An exposed β-strand edge poses two chemical problems at once: its backbone needs hydrogen-bond partners, and the side chains around it need a complementary surface. In this target, an N-acetyltransferase from the Bacteroidota/Chlorobiota group, the strand is largely hydrophobic and lies beside a helix bearing both nonpolar and charged residues.

The target sequence is: MLDVIQRLNLTIFKEQRVINTFDRDDLLMLLAYIDERPVGFKIGYRESRFVFYSAKGGVLPDHRRRGVARHLLHVMIEHARRSGYVRFAYDTFPNKHPGMTVLGLQEGFRVTRADYNTAYKDYRLRFEKKL

The starting binder, a nanobody, is: QVKLQQSGGGLVQPGGSLRLSCAASESIRTFIGMGWYRQAPGNQRELVATITSGGSTKYADSVKGRFTISRDNAKNTVYLQMNNLEPGDTAVYYCNLPGRVSGNYGIIYWGQGTQVTVSS

The predicted pose of the binder on its target:
Amino acid sequence: MLDVIQRLNLTIFKEQRVINTFDRDDLLMLLAYIDERPVGFKIGYRESRFVFYSAKGGVLPDHRRRGVARHLLHVMIEHARRSGYVRFAYDTFPNKHPGMTVLGLQEGFRVTRADYNTAYKDYRLRFEKKL
Amino acid sequence: QVKLQQSGGGLVQPGGSLRLSCAASESIRTFIGMGWYRQAPGNQRELVATITSGGSTKYADSVKGRFTISRDNAKNTVYLQMNNLEPGDTAVYYCNLPGRVSGNYGIIYWGQGTQVTVSS
């Protein structure tokens, strides 16, 4: 399973590293399949006692606009709710990933922080949703 | 690995009815949720209906009162009963079974799609 996520990550993001560490409390790794082919993934874990964090996710370019990202989000949110978390959060760079900004707002997330990230030379938004 | 077999689509006149089926190759009793989505040409895939393992349902506003989602755990099948169909319901309909979330892993499955065409 992790090898599938690593290959999707390389194809989608052109990066070897998926997340900084997999040694996380309440780690959840989701894969999405269409016709027995892996097309997307989403990884989340405990950020704090009350907050579940989505750290990374993506969908192959050929399968975007098919609701895969939204469905991965819904499954992870439901998992976080059933696990007792009260907020769900993620960060995104809206100038690089406008789709995740639009999806978050459509799914009832609110922007709670905006910071300039000097390493990426761009603004990063934090999205949060009450569970 | 779970395989999904969709059936029940086709061509129908406005006001008609169709029943879509999505049969899974494994038990669906423990799935977190199941749903139907649809996609018309040039559009994003939109949610039509969902049903939880506990039986709670949700519907898009555009289909409320006309469509009914249900599940049959003994047959590992999710259904979408579509009544009073309108031309705007024309789309490819996809079933979605999110698989079991167990431990640190979950797998989400999509069906291949079933064409529904509503035309006079």

None of these binders has been made or assayed, and all structures and binding effects are predictions. Numbering is sequential along each chain, not by an antibody scheme.

The binder's CDR3 loop lies along the strand, where N104, G106, I108 and the adjoining framework residue W110 make backbone hydrogen bonds with target M29, L31 and Y33. Each mutant is built on and compared with the baseline, the best design so far.

The first mutant combines G106→Y and I108→M. Both original residues pair with the strand, and I108 also touches target A32, H71, L72 and V75. Predicted affinity is lower. The model finds no reliable binding arrangement, so neither mutation can be singled out.

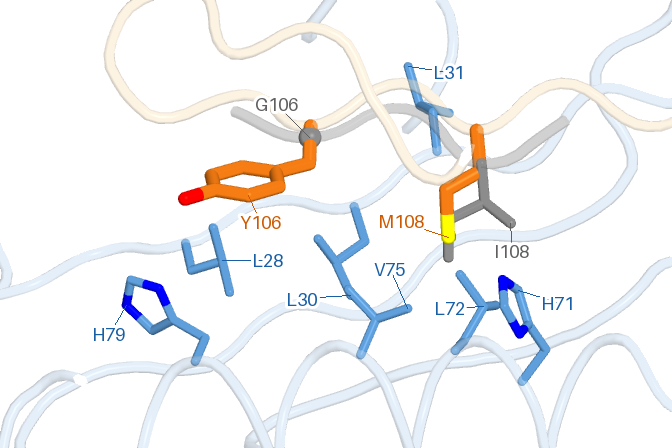
Binder G106→Y and I108→M, old side chains gray and new ones orange, with target L28, L30, H71 and V75 in blue. The close-ups each come from a single predicted structure, whose polar contacts are dashed; a bond that most other predictions lack is treated as absent in the text.

N104→K and I108→P alter the same isoleucine and an asparagine that rests on target L27 and pairs with M29. This mutant ranks worse. Its placement is uncertain, but proline has no amide hydrogen and plausibly interrupts the strand pairing.

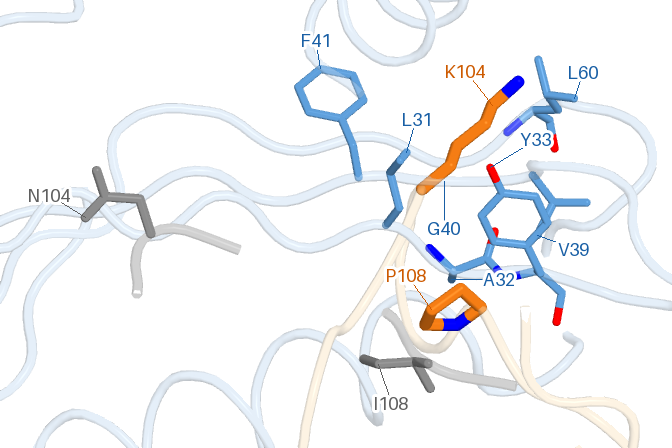
N104→K and I108→P, overlaid on the earlier pose, near target L31, A32 and Y33.

Next come V101→H, G103→N and G106→R. V101 contacts target L28 and H79, G103 grazes L27, and G106 pairs with the strand. The set is computed to be unfavorable. No dependable complex emerges, though these polar side chains may suit the leucine-rich surface poorly.

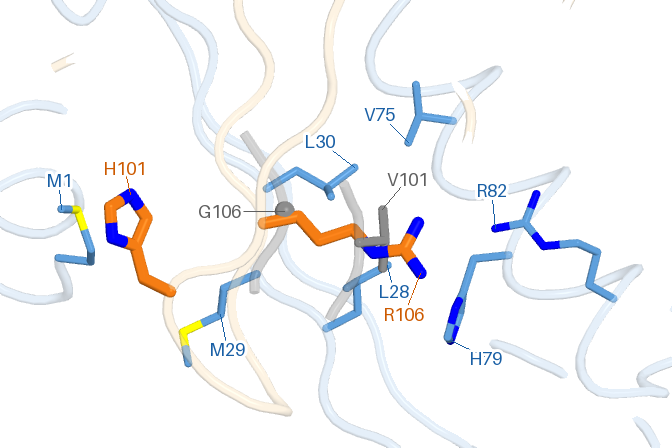
V101→H and G106→R beside target L28, L30, H79 and R82.

Still on the starting design, consider P98→L, Y105→F and G106→L. P98 only brushes target H71 and V75, Y105 lies against M1 and M29, and G106 offers backbone alone. Predicted affinity is much higher, and this mutant becomes the baseline.

L98 now rests on target V75, and F105 reaches M1, L2, I5 and M29. L106 keeps its backbone bonds while covering target L28 and L30, and binder Y37 gains a hydrogen bond to target H71. Burying more nonpolar surface is the likely benefit, although the three contributions cannot be separated.

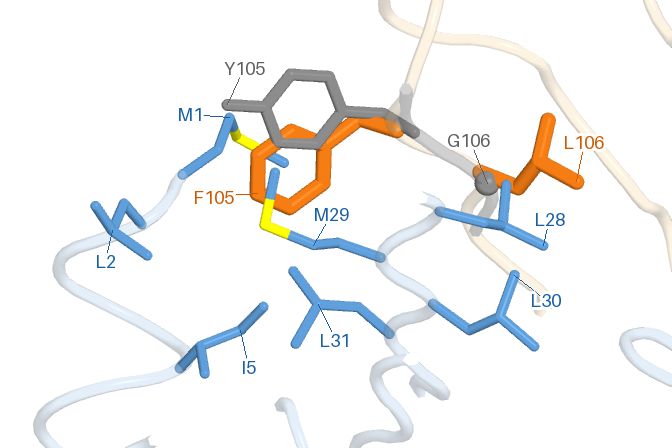
Y105→F and G106→L among target M1, L2, I5, L28, M29 and L30.

G103→E and I107→K replace a glycine that now has no lasting contact and an isoleucine touching target M1 and Y33. The pair ranks better, and both mutations are carried forward. K107 keeps the same partners, presumably through its hydrocarbon stem, while E103 skims target L28. Binder N104 gains a hydrogen bond to the backbone of target L27, but I108 loses target L72 and V75. These mixed changes do not clearly explain the gain.

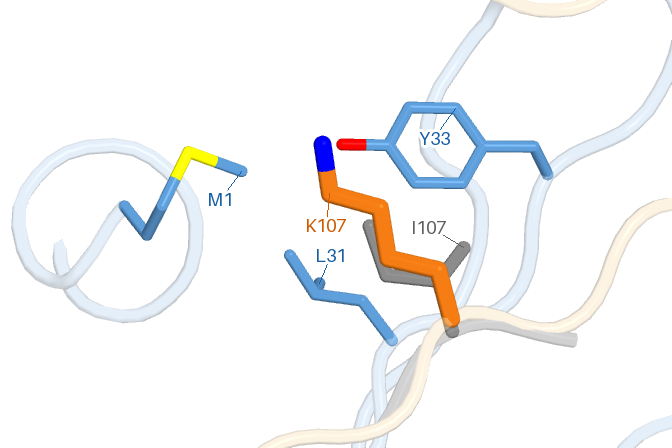
I107→K next to target M1, L31 and Y33.

F105→Y and K107→E act on neighbors, the first touching target M1, M29 and L31, the second M1 and Y33. Predicted affinity is about the same, so the baseline stays. Y105 retains its partners, and E107 keeps only target Y33. Unless the effects cancel, position 105 accepts either ring and position 107 either charge.

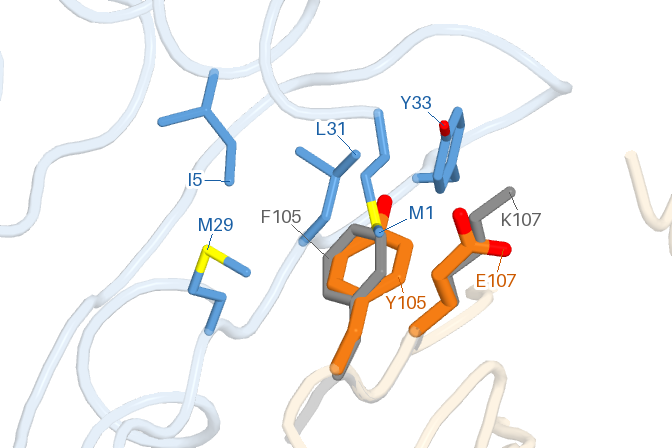
F105→Y and K107→E with target M1, M29, L31 and Y33.

In L98→M with Y109→E, the outgoing residues lie on target V75 and Y33, respectively. By the model, the mutant is far less likely to bind. Both contacts survive, but binder K107 loses target M1, and binder I108 loses target A32. Glutamate may be a poor substitute for a ring against the target's tyrosine, though the methionine could also contribute.

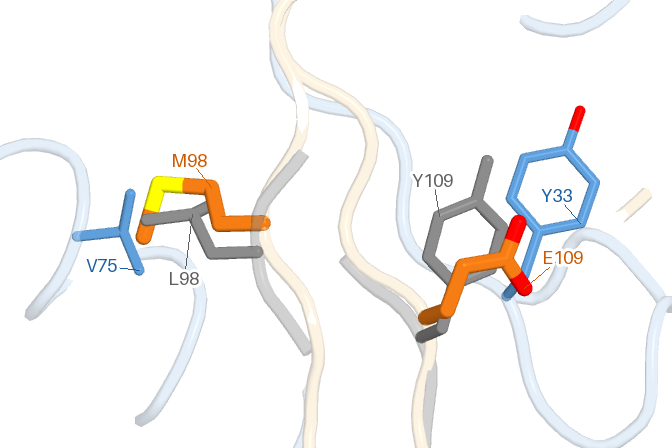
L98→M and Y109→E alongside target V75 and Y33.

L106→A and K107→Y change the leucine covering target L28 and L30 and the lysine on target M1 and Y33. The combination is computed to be strongly unfavorable. A106 preserves the backbone bonds but reaches neither target leucine, while Y107 adds target L31. Extra contact there apparently cannot make up for uncovering the hydrophobic patch.

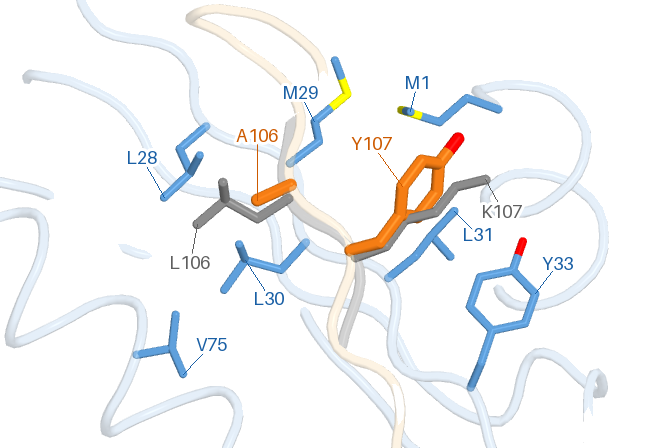
L106→A and K107→Y with target M1, L28, L30, L31 and Y33.

Now take E103→W, N104→L and L106→I. E103 grazes target L28, N104 hydrogen-bonds to the backbone of L27 and M29, and L106 covers L28 and L30. This mutant ranks far worse. The model cannot place it reliably. Leucine at 104 lacks a hydrogen-bonding side chain, and β-branched isoleucine may fit differently at 106, but both explanations are conjecture.

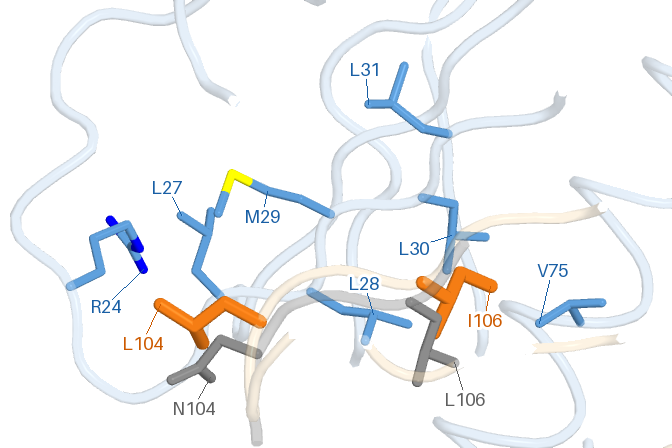
N104→L and L106→I, superimposed on the earlier pose, near target L27, L28 and L30.

E103→K reverses a charge at the fringe of target L28, and Y109→P removes the ring lying on target Y33. Predicted affinity is much lower. The binder shifts: K103 meets target L28, P109 has no stable contact, and binder Y37 and Q44 lose hydrogen bonds to target H71 and R70. A proline between two strand-pairing residues probably distorts the backbone.

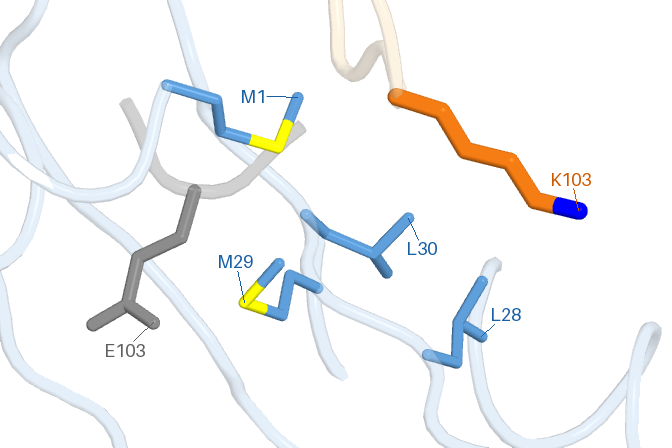
E103→K near target L28, M29 and L30, with the old binder overlaid on the new pose.

Two asparagines change in N96→Q and N104→L. N96 lightly touches target H71, whereas N104 bonds to the backbone of target L27 and M29. Binding is far less likely, by the model, and no trustworthy pose is found. Both mutants carrying L104 behave this way, which casts suspicion on it without isolating it.

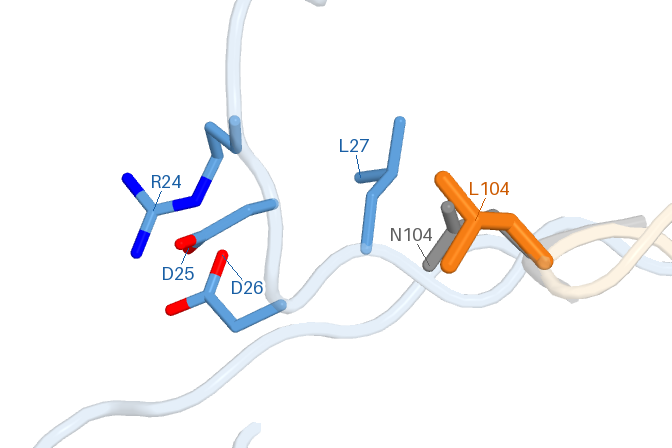
N104→L, placed on the earlier pose, beside target R24, D25, D26 and L27.

N96→G and N104→S revisit those asparagines, joined by Y109→F at the contact with target Y33. The result ranks worse. S104 keeps the hydrogen bonds but no longer packs against target L27, G96 makes no lasting contact, and F109 stays on target Y33. Binder I108 trades target A32 and H71 for L72 and V75. The smaller residues may simply fit less snugly.

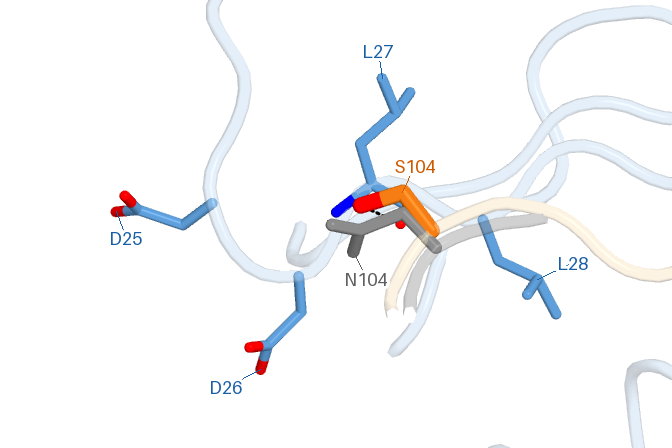
N104→S with target D25, D26, L27 and L28.

L106→M and Y109→W put a flexible chain in place of the leucine on target L28 and L30, and a larger ring in place of the tyrosine on target Y33. The pair is computed to be roughly neutral and is not kept. Those contacts persist, and M106 also reaches target H79. Conserving the chemical character of both positions seems sufficient, and an added contact need not bring a gain.

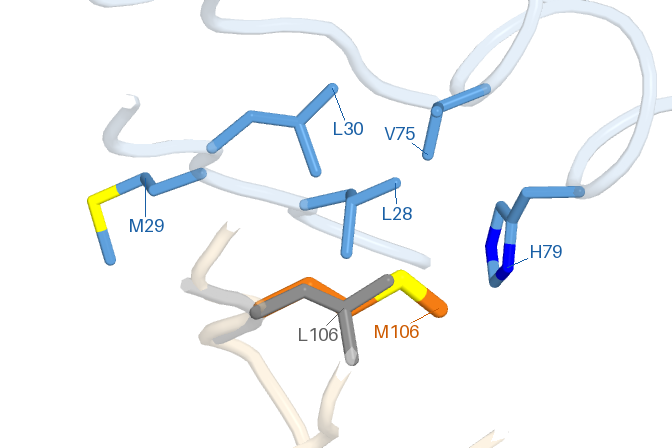
L106→M among target L28, L30, V75 and H79.

With F105→K and L106→I, the residues replaced are the ring on target M1, M29 and L31 and the leucine on L28 and L30. Predicted affinity is lower. The pairing slips by two residues: I106 bonds to target L31 and Y33, taking the former place of binder I108, and K105 lies on target Y33. Because backbone bonds repeat along a strand, side chains probably select the register.

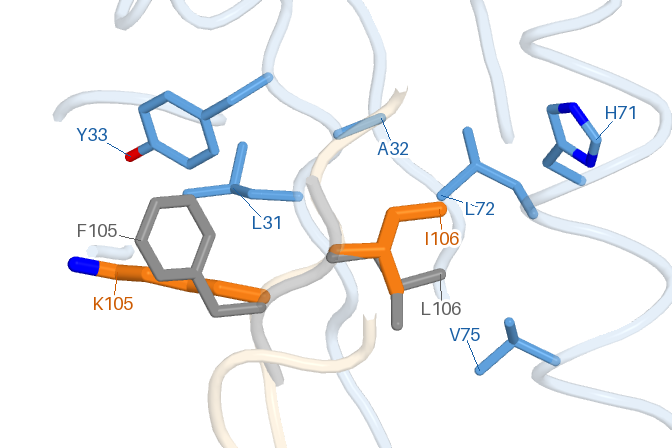
F105→K and L106→I near target L31, Y33, H71 and V75, with the old binder superimposed on the new pose.

L106→W enlarges the residue over target L28 and L30, while K107→I restores the original residue beside target M1 and Y33. The mutant ranks far worse, with no convincing bound structure. Since isoleucine at 107 is compatible with pairing in earlier baselines, the bulk of tryptophan is the likelier cause.

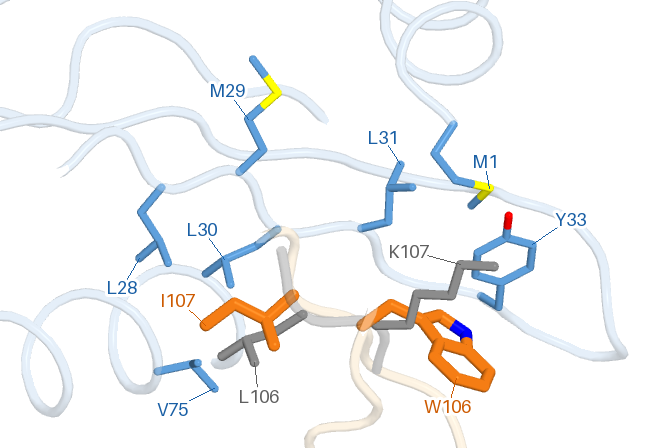
L106→W and K107→I with target M1, L28, L30 and Y33.

N104→G and F105→L remove the amide at target L27 and the ring on target M1, M29 and L31. Together they are computed to be unfavorable. G104 holds only its backbone pairing with target M29, and L105 no longer reaches L31. Either loss could account for the result.

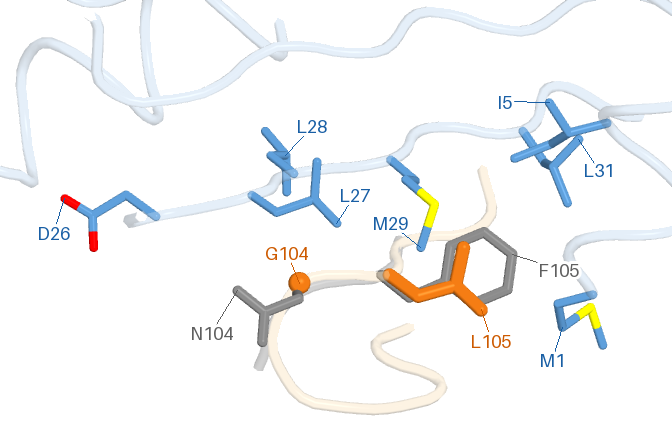
N104→G and F105→L beside target M1, L27, M29 and L31.

M34→P in CDR1 and T57→I in CDR2 alter residues without stable target contacts, and F105→Y accompanies them over target M1, M29 and L31. By the model, this mutant is much less likely to bind. Y105 keeps those partners and binder S53 gains a hydrogen bond to target R82, so the contacts explain little. Tyrosine appears tolerated at 105, which suggests a cause elsewhere, perhaps proline disturbing the nanobody's fold.

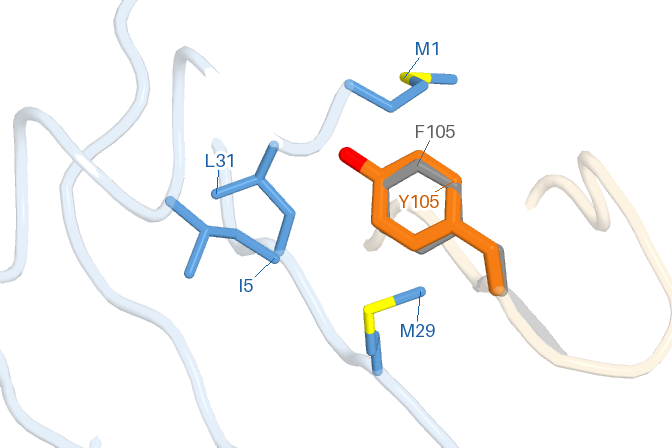
F105→Y against target M1, I5, M29 and L31.

G33→R in the binder's CDR1 and S102→N in CDR3 replace small residues that make no persistent contact with the target. Predicted affinity is higher, and both mutations join the baseline. R33 forms a salt bridge with target E78, while N102 just brushes target M1. Binder N104 gains a hydrogen bond to the backbone of target D25, and K107 loses target M1. The new charge pair is a plausible reason, though it is not tested alone.

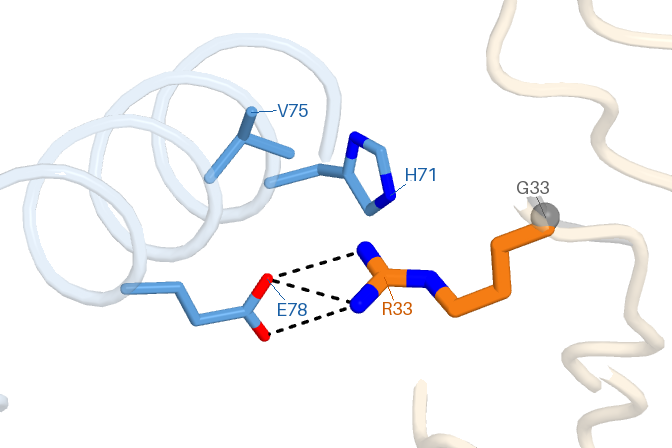
G33→R with target H71, V75 and E78.

This mutant is the best design overall. It carries G33→R, P98→L, S102→N, G103→E, Y105→F, G106→L and I107→K, ranks far better than the start, and has a confidently predicted interface.

Its sequence is: QVKLQQSGGGLVQPGGSLRLSCAASESIRTFIRMGWYRQAPGNQRELVATITSGGSTKYADSVKGRFTISRDNAKNTVYLQMNNLEPGDTAVYYCNLLGRVNENFLKIYWGQGTQVTVSS

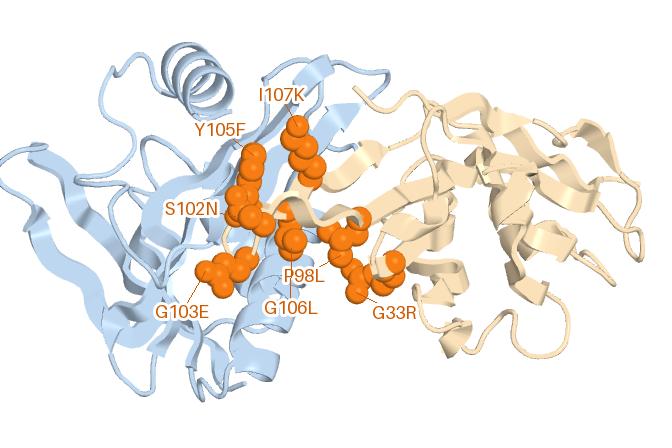
The final complex, with the target pale blue, the binder pale orange, and side chains that differ from the start as orange spheres.

For this target, the predictions favor a binder that extends the sheet, pairing positions 104, 106, 108 and 110 with target M29, L31 and Y33. They favor asparagine at 104 for the target's D25–L27 loop, an aromatic ring at 105 over target M1, M29 and L31, and leucine or perhaps methionine at 106 over target L28 and L30. Target Y33 is best met by an aromatic residue at 109, while 107 appears to accept either charge. Against the target's helix, the best design sets Y37, I108 and W110 on H71, leucine at 98 on V75, and arginine at 33 opposite E78.

The predictions disfavor proline within the paired strand or at binder position 34, leucine or a small residue at 104, and tiny, β-branched, bulky aromatic or positively charged residues at 106. Because every mutant combines mutations, these preferences remain inferences. Together they point to keeping the backbone pairing in register and covering the adjacent hydrophobic surface with side chains of matching size.